# Design review: a nanobody against a bacterial transcriptional activator domain

The starting design is a 124-residue nanobody that lays its CDR3 loop across a mostly helical surface of a bacterial transcriptional activator domain-containing protein from Actinomycetes. All structures and binding effects here are model predictions, and experiments might show something different.

Target sequence: MLALYDLLYRVEPSPVVALNRVVAVAEVHGASAALEVLDGLAADPRLARQHRLHAVRAHLSERVGDLGGAREDYTEAAARSSNETERSYLLEQEARIAARMDQHPTGVGAQRRTS

Starting nanobody: QVQLVESVGGLVQPGDSLRLSCAASGPIANPPGMAWFRQVPGKEREFVSHISRSGRTRYADSVEGRFTISRDSAKRTVYLQMNTLAPEDTAAYYCAAKLRISIFFAEAEDYDSWGQGTLVTVSS

The two are predicted to dock like this:
């Protein structure tokens, strides 16, 4: 699977192929490795403007425990999506992560600390 | 390299139920995702439902609560149970397969293989 995506990207370097490759890297090598690949792609203006880049990054960020970053990216992906079903899905993911963050209240934040 | 064959559709009355099936065959018969789309003449194909290899399901808002996608891995078949059918559900229904790993599911361009389509007509 991953080798096929590598070949496709070399022959036809497109945003769709590049983003599909990142997801495949995550399945084979883990989310941290995939985020490194994605960071390299995000430097390319043609790929950086792709609304689905935010959705892929949100997905990977959640897998590595960066819930705040994942929420920001899901929100941005939803704002840029013109597909109503996809937008609804992305907002559901943002809400799910927000609920998880509320389930882990800590003494963080100066306004709420009781030390 | 994946062949998809939908069951015969039909002509039904409002409020009726109908079940479609889609049999997958060929070298890649257990794809990462399967979906149903529908098309009314003069319009683009519209997402209806998706099921992932792991069994996670998604639905378009217009059908959620009425339609159920399911999968029988042993038979390599995906089903669409359509309940409470209305004239607005009249369309050609297409089975689709996603052969690449992807987190996206709601656009026709997310799918690599398609069935020939089957007509469902709900009388008005």
């Amino acid at each position: 699977m991953l080798a096929l995506y590598d070949l496709l990207y070399r022959v036809e370097p497109s945003p769709v192929v590049a983003l599909n490759r990142v997801v495949a890297v995550a399945e084979v090598h883990g989310a941290s490795a995939a985020l490194e690949v994605l960071d390299g792609l995000a430097a390319d203006p043609r790929l950086a403007r792709q609304h689905r880049l935010h959705a892929v990054r949100a997905h990977l960020s959640e897998r590595v425990g960066d819930l705040g970053g994942a929420r920001e990216d899901y929100t941005e992906a939803a704002a840029r999506s013109s597909n109503e079903t996809e937008r609804s899905y992305l907002l559901e993911q943002e809400a799910r992560i927000a609920a998880r963050m509320d389930q882990h209240p800590t003494g963080v934040g100066a306004q709420r600390r009781t030390s | 390299q994946v062949q998809l064959v939908e069951s015969v559709g039909g002509l039904v009355q409002p409020g009726d139920s109908l079940r479609l099936s889609c049999a997958a065959s060929g070298p890649i018969a257990n794809p990462p995702g399967m979906a149903w789309f529908r098309q009314v003449p003069g319009k683009e194909r519209e997402f209806v439902s998706h099921i992932s290899r792991s069994g996670r399901t998604r639905y378009a808002d217009s059908v959620e609560g009425r339609f159920t996608i399911s999968r029988d891995s042993a038979k390599r078949t995906v089903y669409l149970q359509m309940n409470t059918l209305a004239p607005e559900d009249t369309a050609a229904y297409y089975c689709a397969a996603k052969l690449r790993i992807s987190i996206f599911f709601a656009e026709a361009e997310d799918y690599d293989s398609w069935g020939q389509g089957t007509l469902v007509t709900v009388s008005s």

Numbering runs sequentially along each chain, without an antibody scheme. In the binder's CDR3, I103 and F104 lie against the target helix bearing R52, A55, V56 and H59, while D110 forms a salt bridge with target R52. Binder F105 and R58 meet target Y89, and binder A106 and E107 sit by target N83 and E86.

## I101P

Binder I101, in CDR3, touches target M1 and E27 and makes a backbone hydrogen bond to Y5. With proline here, the candidate ranks about the same, so the starting design remains the incumbent, the best design so far. P101 keeps only the E27 contact, and a stiffer loop may offset the losses.

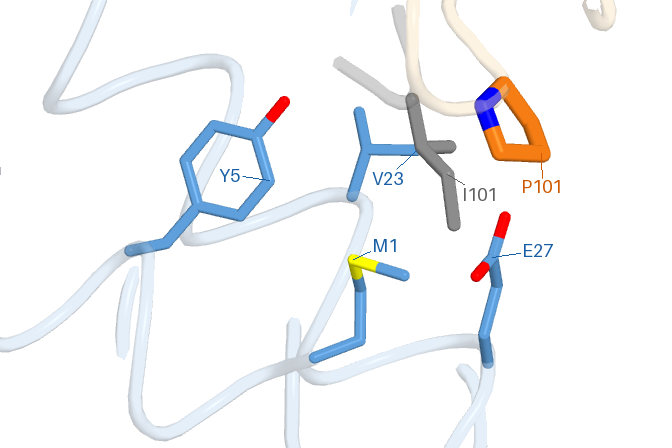
I101P near target M1, Y5, V23 and E27, with the old side chain gray, the new one orange and target residues blue. The close-ups each come from a single predicted structure, whose polar contacts are dashed; some don't hold up in repeat predictions, and the text doesn't count them.

## A29F+Y59P+A106V+E107D

Binder A29 in CDR1 has no lasting contact, and Y59 in CDR2 grazes target T85. Binder A106 lies against target T85 and E86, and both it and E107 hydrogen-bond to target N83. The candidate is predicted to bind far more tightly and becomes the incumbent, carrying all four mutations forward.

V106 rests against target N83, T85 and E86, D107 forms a salt bridge with R52, and the binder's framework D61 gains contacts with target E84 and T85. The new charge pair and fuller packing are plausible causes, but no mutation can be credited alone.

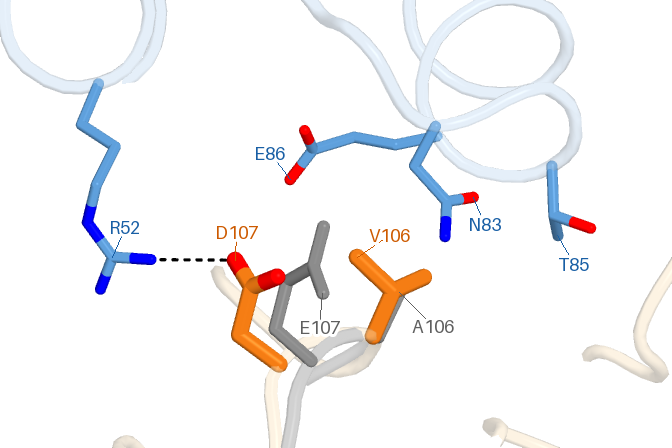
A106V and E107D with target R52, N83, T85 and E86.

## F104E

The ring of binder F104 lies against target R52, A55 and V56. Glutamate makes the modelled interaction far weaker, and the nanobody can no longer be placed reliably. An acid could in principle pair with R52, but this site probably needs nonpolar bulk.

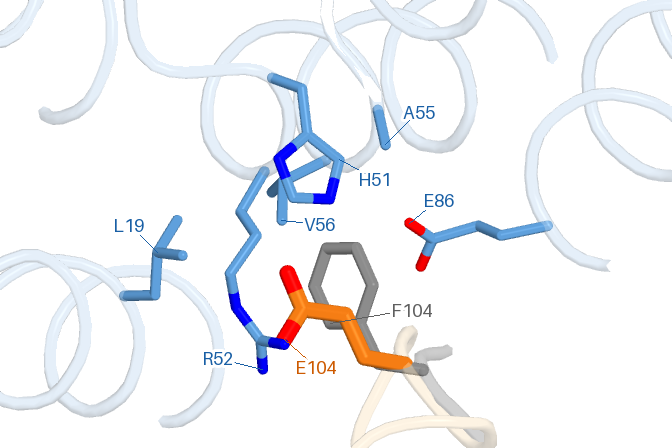
F104E laid onto the incumbent's pose, among target L19, R52, A55 and V56.

## R58S+F104I+F105P+E109L

Besides F104, this candidate changes binder R58 and F105, which touch target Y89, and E109, which pairs with target R52. R58 also forms a salt bridge with target E92. The result ranks far worse, with no dependable binding geometry. Removing aromatic rings and charge pairs together probably costs too much, though their shares are unknown.

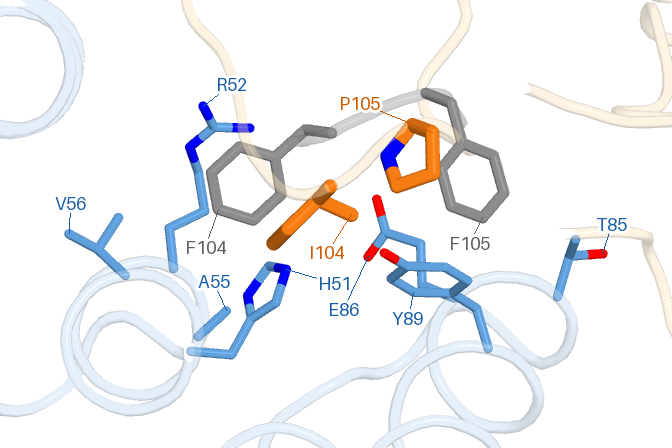
F104I and F105P near target R52, V56, T85 and Y89.

## P59R+R100Y+I103Q+F105Y

Binder P59 and R100 only brush target T85 and N20, respectively. Binder I103 nestles against target A55, V56 and H59, and F105 against Y89. Predicted binding is far weaker, and the pose is uncertain. A polar amide in the largely nonpolar site of I103 is one suspect among the four mutations.

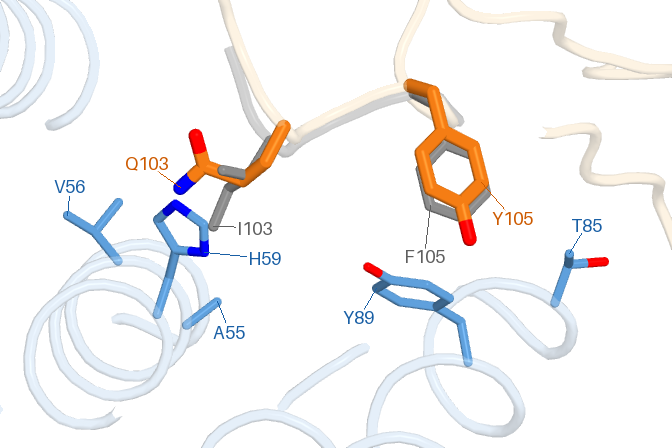
I103Q and F105Y laid onto the incumbent's pose, with target A55, V56, H59 and Y89.

## R56S+I103V+F105Y+D107Y

Binder R56 has no stable partner, I103 and F105 hold the sites just described, and D107 pairs with target R52. This combination ranks far worse and yields no trustworthy pose. Valine may underfill the I103 site, or the hydroxyl at 105 may fit poorly, but neither is tested alone.

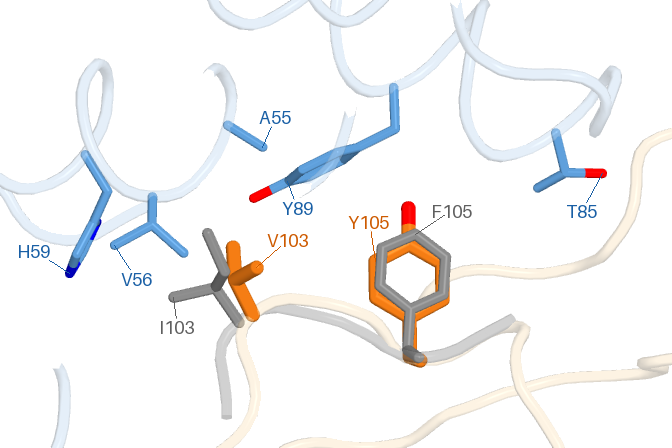
I103V and F105Y superimposed on the incumbent's pose, beside target A55, V56, H59 and Y89.

## D107S

Binder D107 pairs with target R52 while lying close to E86, another acid. With serine, the nanobody is predicted to bind more weakly. S107 hardly reaches R52, which suggests that the salt bridge is worth more than any relief from repulsion by E86.

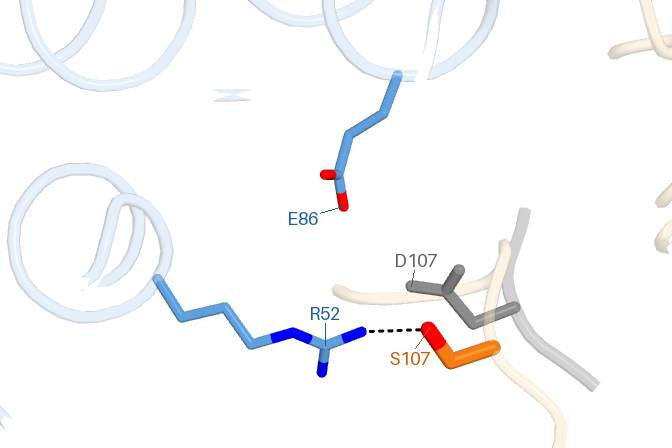
D107S with target R52 and E86.

## I101P in the A29F+Y59P+A106V+E107D background

In the incumbent, binder I101 leans on target V23 and E27. Proline here ranks better, and this candidate becomes the incumbent. P101 again keeps only E27, so the contacts do not explain the gain. Isoleucine in this background already lacks the hydrogen bond to target Y5, so proline may now stiffen the loop at less cost. A neutral mutation can be worth retesting after its surroundings change.

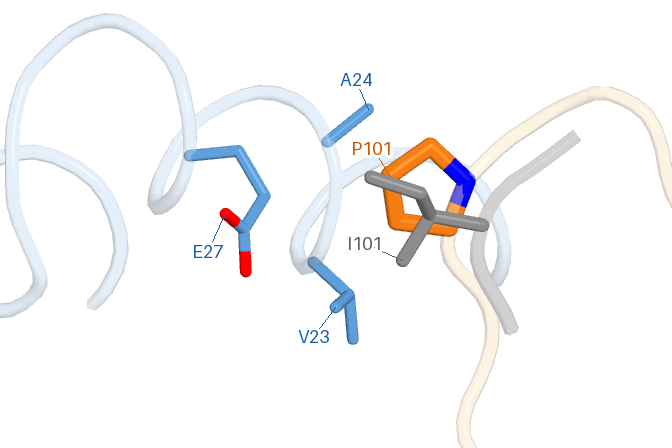
I101P beside target V23, A24 and E27.

## R100K+P101Y+F105Y+D107Y

Binder R100 now has no persistent contact, while P101, F105 and D107 meet target E27, Y89 and R52, respectively. The modelled interaction gets far weaker, leaving the new contacts unclear. Every candidate containing F105Y has ranked far worse, which casts suspicion on the added hydroxyl, although other mutations always accompany it.

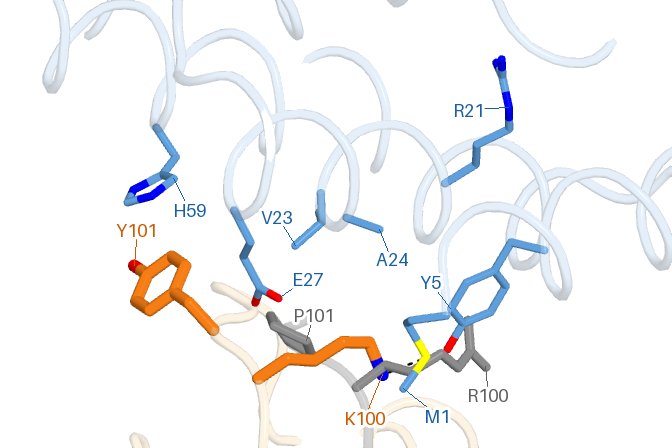
P101Y and R100K near target M1, Y5, V23 and E27.

## R58K+P59I+F104Y+D110P

Binder R58 engages target Y89 and E92, and P59 skims T85. Binder F104 sits against target R52, A55 and V56, and D110 pairs with R52. The candidate ranks far worse, without a well-defined pose. Burying a hydroxyl at 104 or constraining the backbone at 110 could each be responsible.

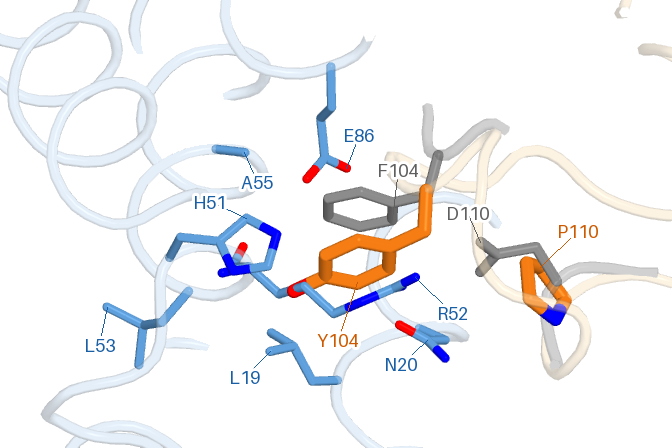
F104Y and D110P laid onto the incumbent's pose, with target L19, N20, R52 and A55.

## R58Y+P59Y+I103F+V106A

Two mutations restore starting residues, at binder P59 beside target T85 and at V106 against N83 and E86. The others alter binder R58, the partner of target Y89 and E92, and I103, which touches A55, V56 and H59. This nanobody is predicted to bind far more weakly, and its placement is unreliable. Phenylalanine may be too bulky at 103, though the other changes could also contribute.

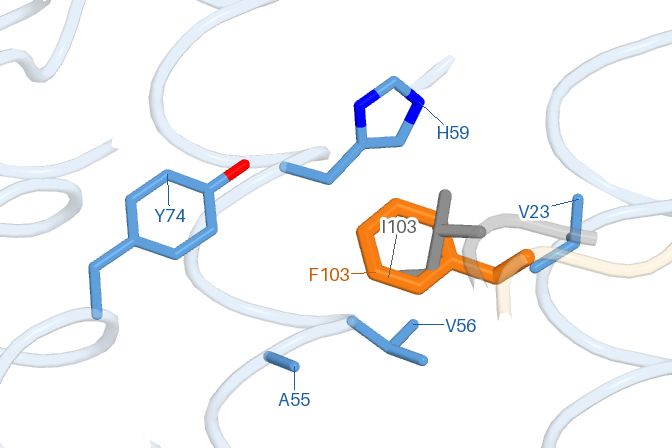
I103F among target V23, A55, V56, H59 and Y74.

## F104T

A small, polar threonine replaces the binder ring that touches target R52, A55 and V56. It ranks far worse. T104 contacts target R52 and E86 but loses A55 and V56, and new contacts from binder F47, P59 and F105 to target T85 and E86 do not compensate. Together with F104E, this points to a need for a large hydrophobic side chain.

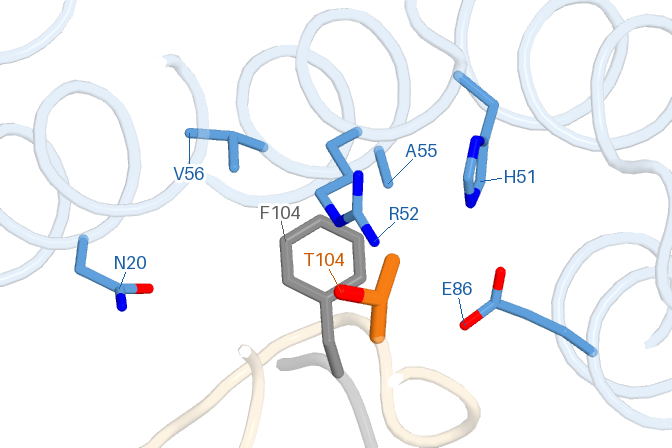
F104T with target R52, A55, V56 and E86.

## R58Y

Binder R58, in CDR2, lies along target Y89 and forms a salt bridge with E92. Tyrosine weakens the modelled interaction. Y58 retains Y89 but cannot make the charge pair. That loss probably explains the result, even though binder R56 now pairs with target E92 and binder F47 and P59 engage target T85.

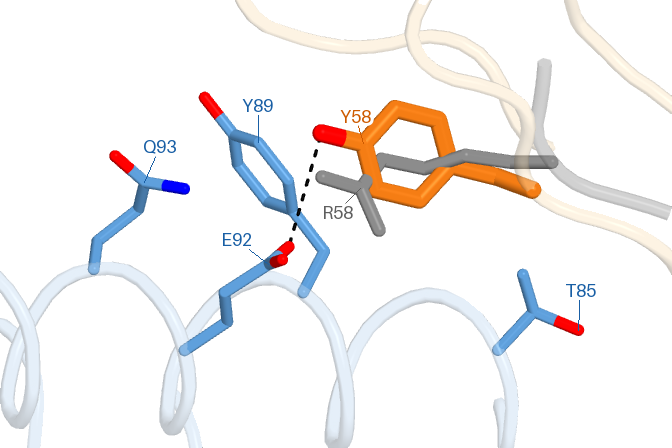
R58Y near target T85, Y89, E92 and Q93.

## D110V

Binder D110, late in CDR3, forms a salt bridge with target R52, as D107 does. The valine candidate is predicted to bind more tightly and becomes the incumbent.

V110 makes only glancing contact with target V16 and N20. Elsewhere, binder R56 pairs with target E92, binder F47 and P59 engage target T85, and F104 loses target A55. The same gains appear with R58Y, so they cannot be the whole explanation. One possibility is that D110 is redundant beside D107, and removing it eases crowding of negative charge in the loop.

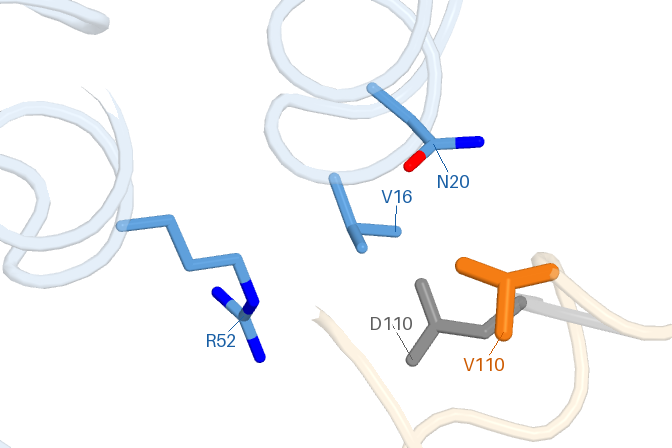
D110V with target V16, N20 and R52.

## V106T

Binder V106 rests against target N83 and E86, and threonine swaps one of its methyl groups for a hydroxyl. The candidate ranks worse. T106 touches target N83 and T85, while binder F104 and E109 lose their packing against target V16. Despite its similar shape, the more polar residue seems to shift the loop.

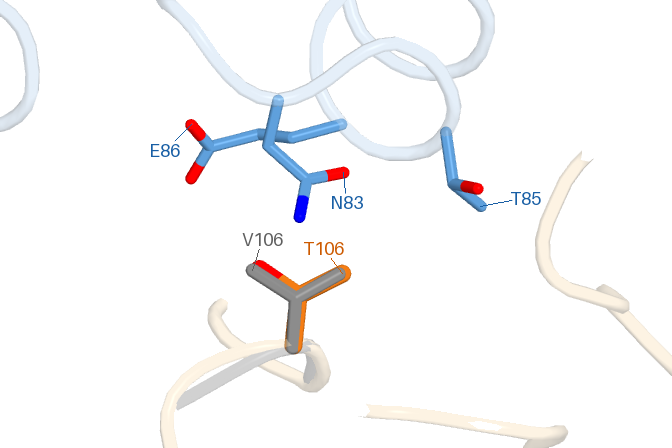
V106T beside target N83, T85 and E86.

## F105Q

In the incumbent, binder F105 covers target T85 and Y89. With glutamine, predicted binding is far weaker and no reliable pose emerges. This single mutation shows that the position matters in the model, probably because a flexible amide cannot replace a ring lying against Y89.

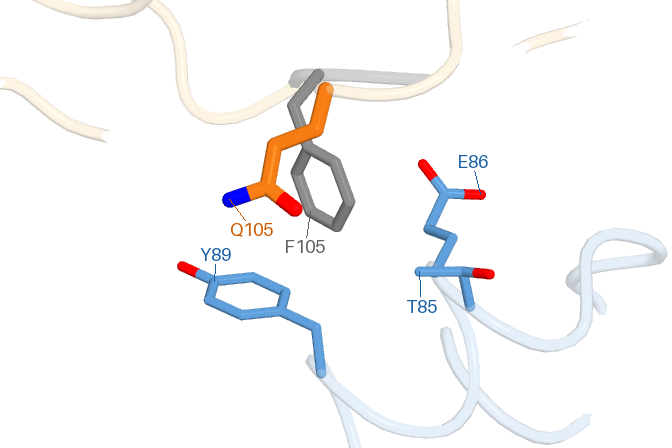
F105Q laid onto the incumbent's pose, with target T85, E86 and Y89.

## P101N

Binder P101 touches target E27. Asparagine leaves the modelled interaction about unchanged, and the incumbent keeps proline. N101 only brushes target N20, V23 and E27, suggesting that neither close packing nor proline's rigidity is essential here in this background.

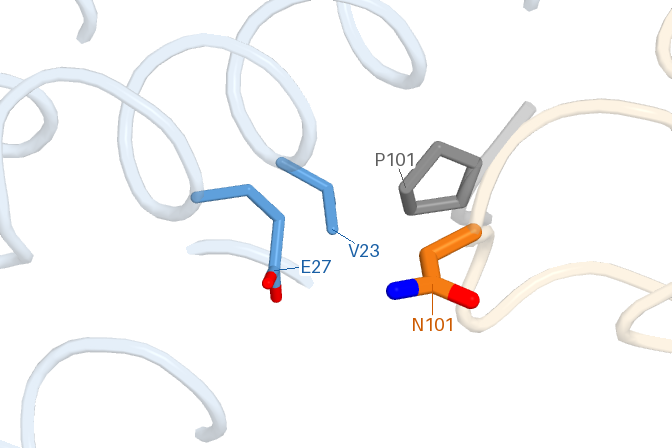
P101N near target V23 and E27.

## D107L

Binder D107 now touches target V16 as well as pairing with R52 near E86. Leucine, similarly branched but nonpolar, ranks far worse. L107 contacts V16 and R52 without the salt bridge, and binder I103 loses target V23. The likely cost is covering a charged arginine without offering it a polar partner.

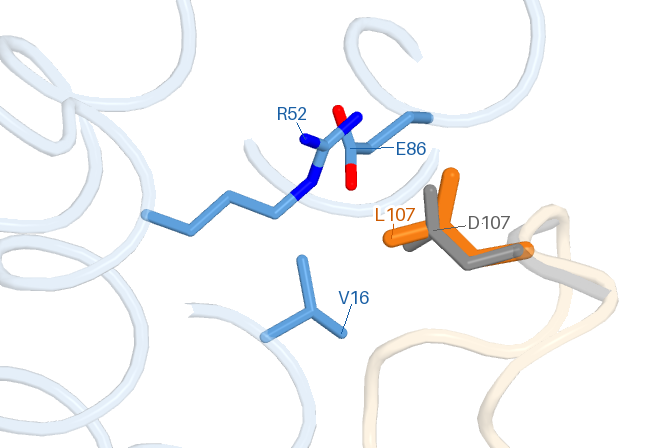
D107L with target V16, R52 and E86.

## D107Y

Tyrosine replaces the same binder aspartate, next to target V16, R52 and E86. The candidate ranks about the same, so the incumbent keeps D107. Y107 lies against those residues and hydrogen-bonds to target H51, R52 and E86. These bonds appear to substitute for the salt bridge, whereas serine is probably too short and leucine lacks a polar group. D107Y alone may therefore not explain the earlier losses in combinations, though their backgrounds differ.

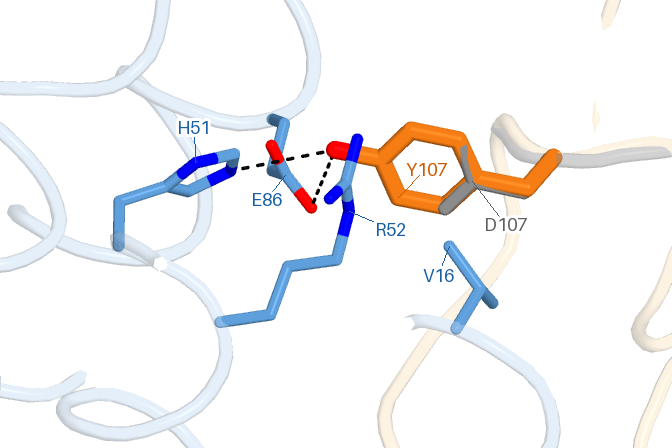
D107Y among target V16, H51, R52 and E86.

## A29F+Y59P+I101P+A106V+E107D+D110V

The best design overall carries these six mutations. It ranks far better than the start, and its interface is predicted with confidence.

Final nanobody: QVQLVESVGGLVQPGDSLRLSCAASGPIFNPPGMAWFRQVPGKEREFVSHISRSGRTRPADSVEGRFTISRDSAKRTVYLQMNTLAPEDTAAYYCAAKLRPSIFFVDAEVYDSWGQGTLVTVSS

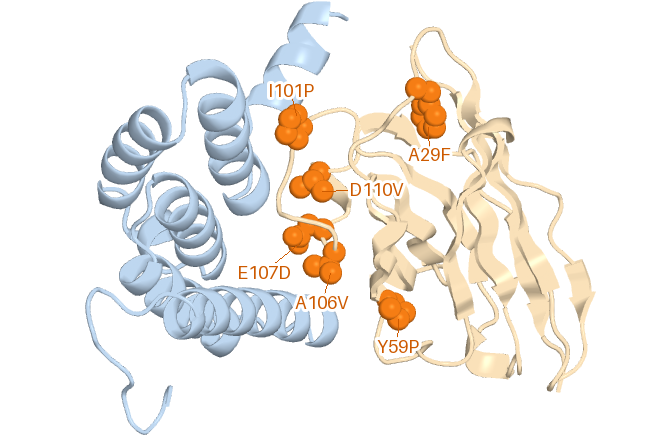
The final complex, with the target pale blue, the binder pale orange and side chains that differ from the start as orange spheres.

## What this target wants from a binder

The predictions favor a hydrophobic CDR3 core. Binder F104 sits among target V16, L19, N20, R52 and V56, and F105 covers T85 and Y89. Single mutations support keeping both rings, and they favor valine over threonine at 106, against target N83 and E86. Binder I103 fits against target V23, A55, V56 and H59, although the case for keeping it rests on combined mutations.

Around that core, the predictions favor polar partners for the target's charges. Binder position 107 needs to reach and bond with target R52, as aspartate and tyrosine do. Arginine suits position 58, where it joins binder R56 in pairing with target E92. Hydrogen bonds from binder S102, E109 and the P59 backbone to target N20, S14 and T85, respectively, add to the modelled interface. Binder position 101 accepts proline or asparagine, and 110 does better with valine than with aspartate.

The changes to avoid are small or polar replacements for the rings at 104 and 105, serine or a purely nonpolar side chain at 107, and loss of the positive charge at 58. Every combination that alters 103, 104 or 105 is predicted to bind far more weakly, so these positions are best explored one mutation at a time.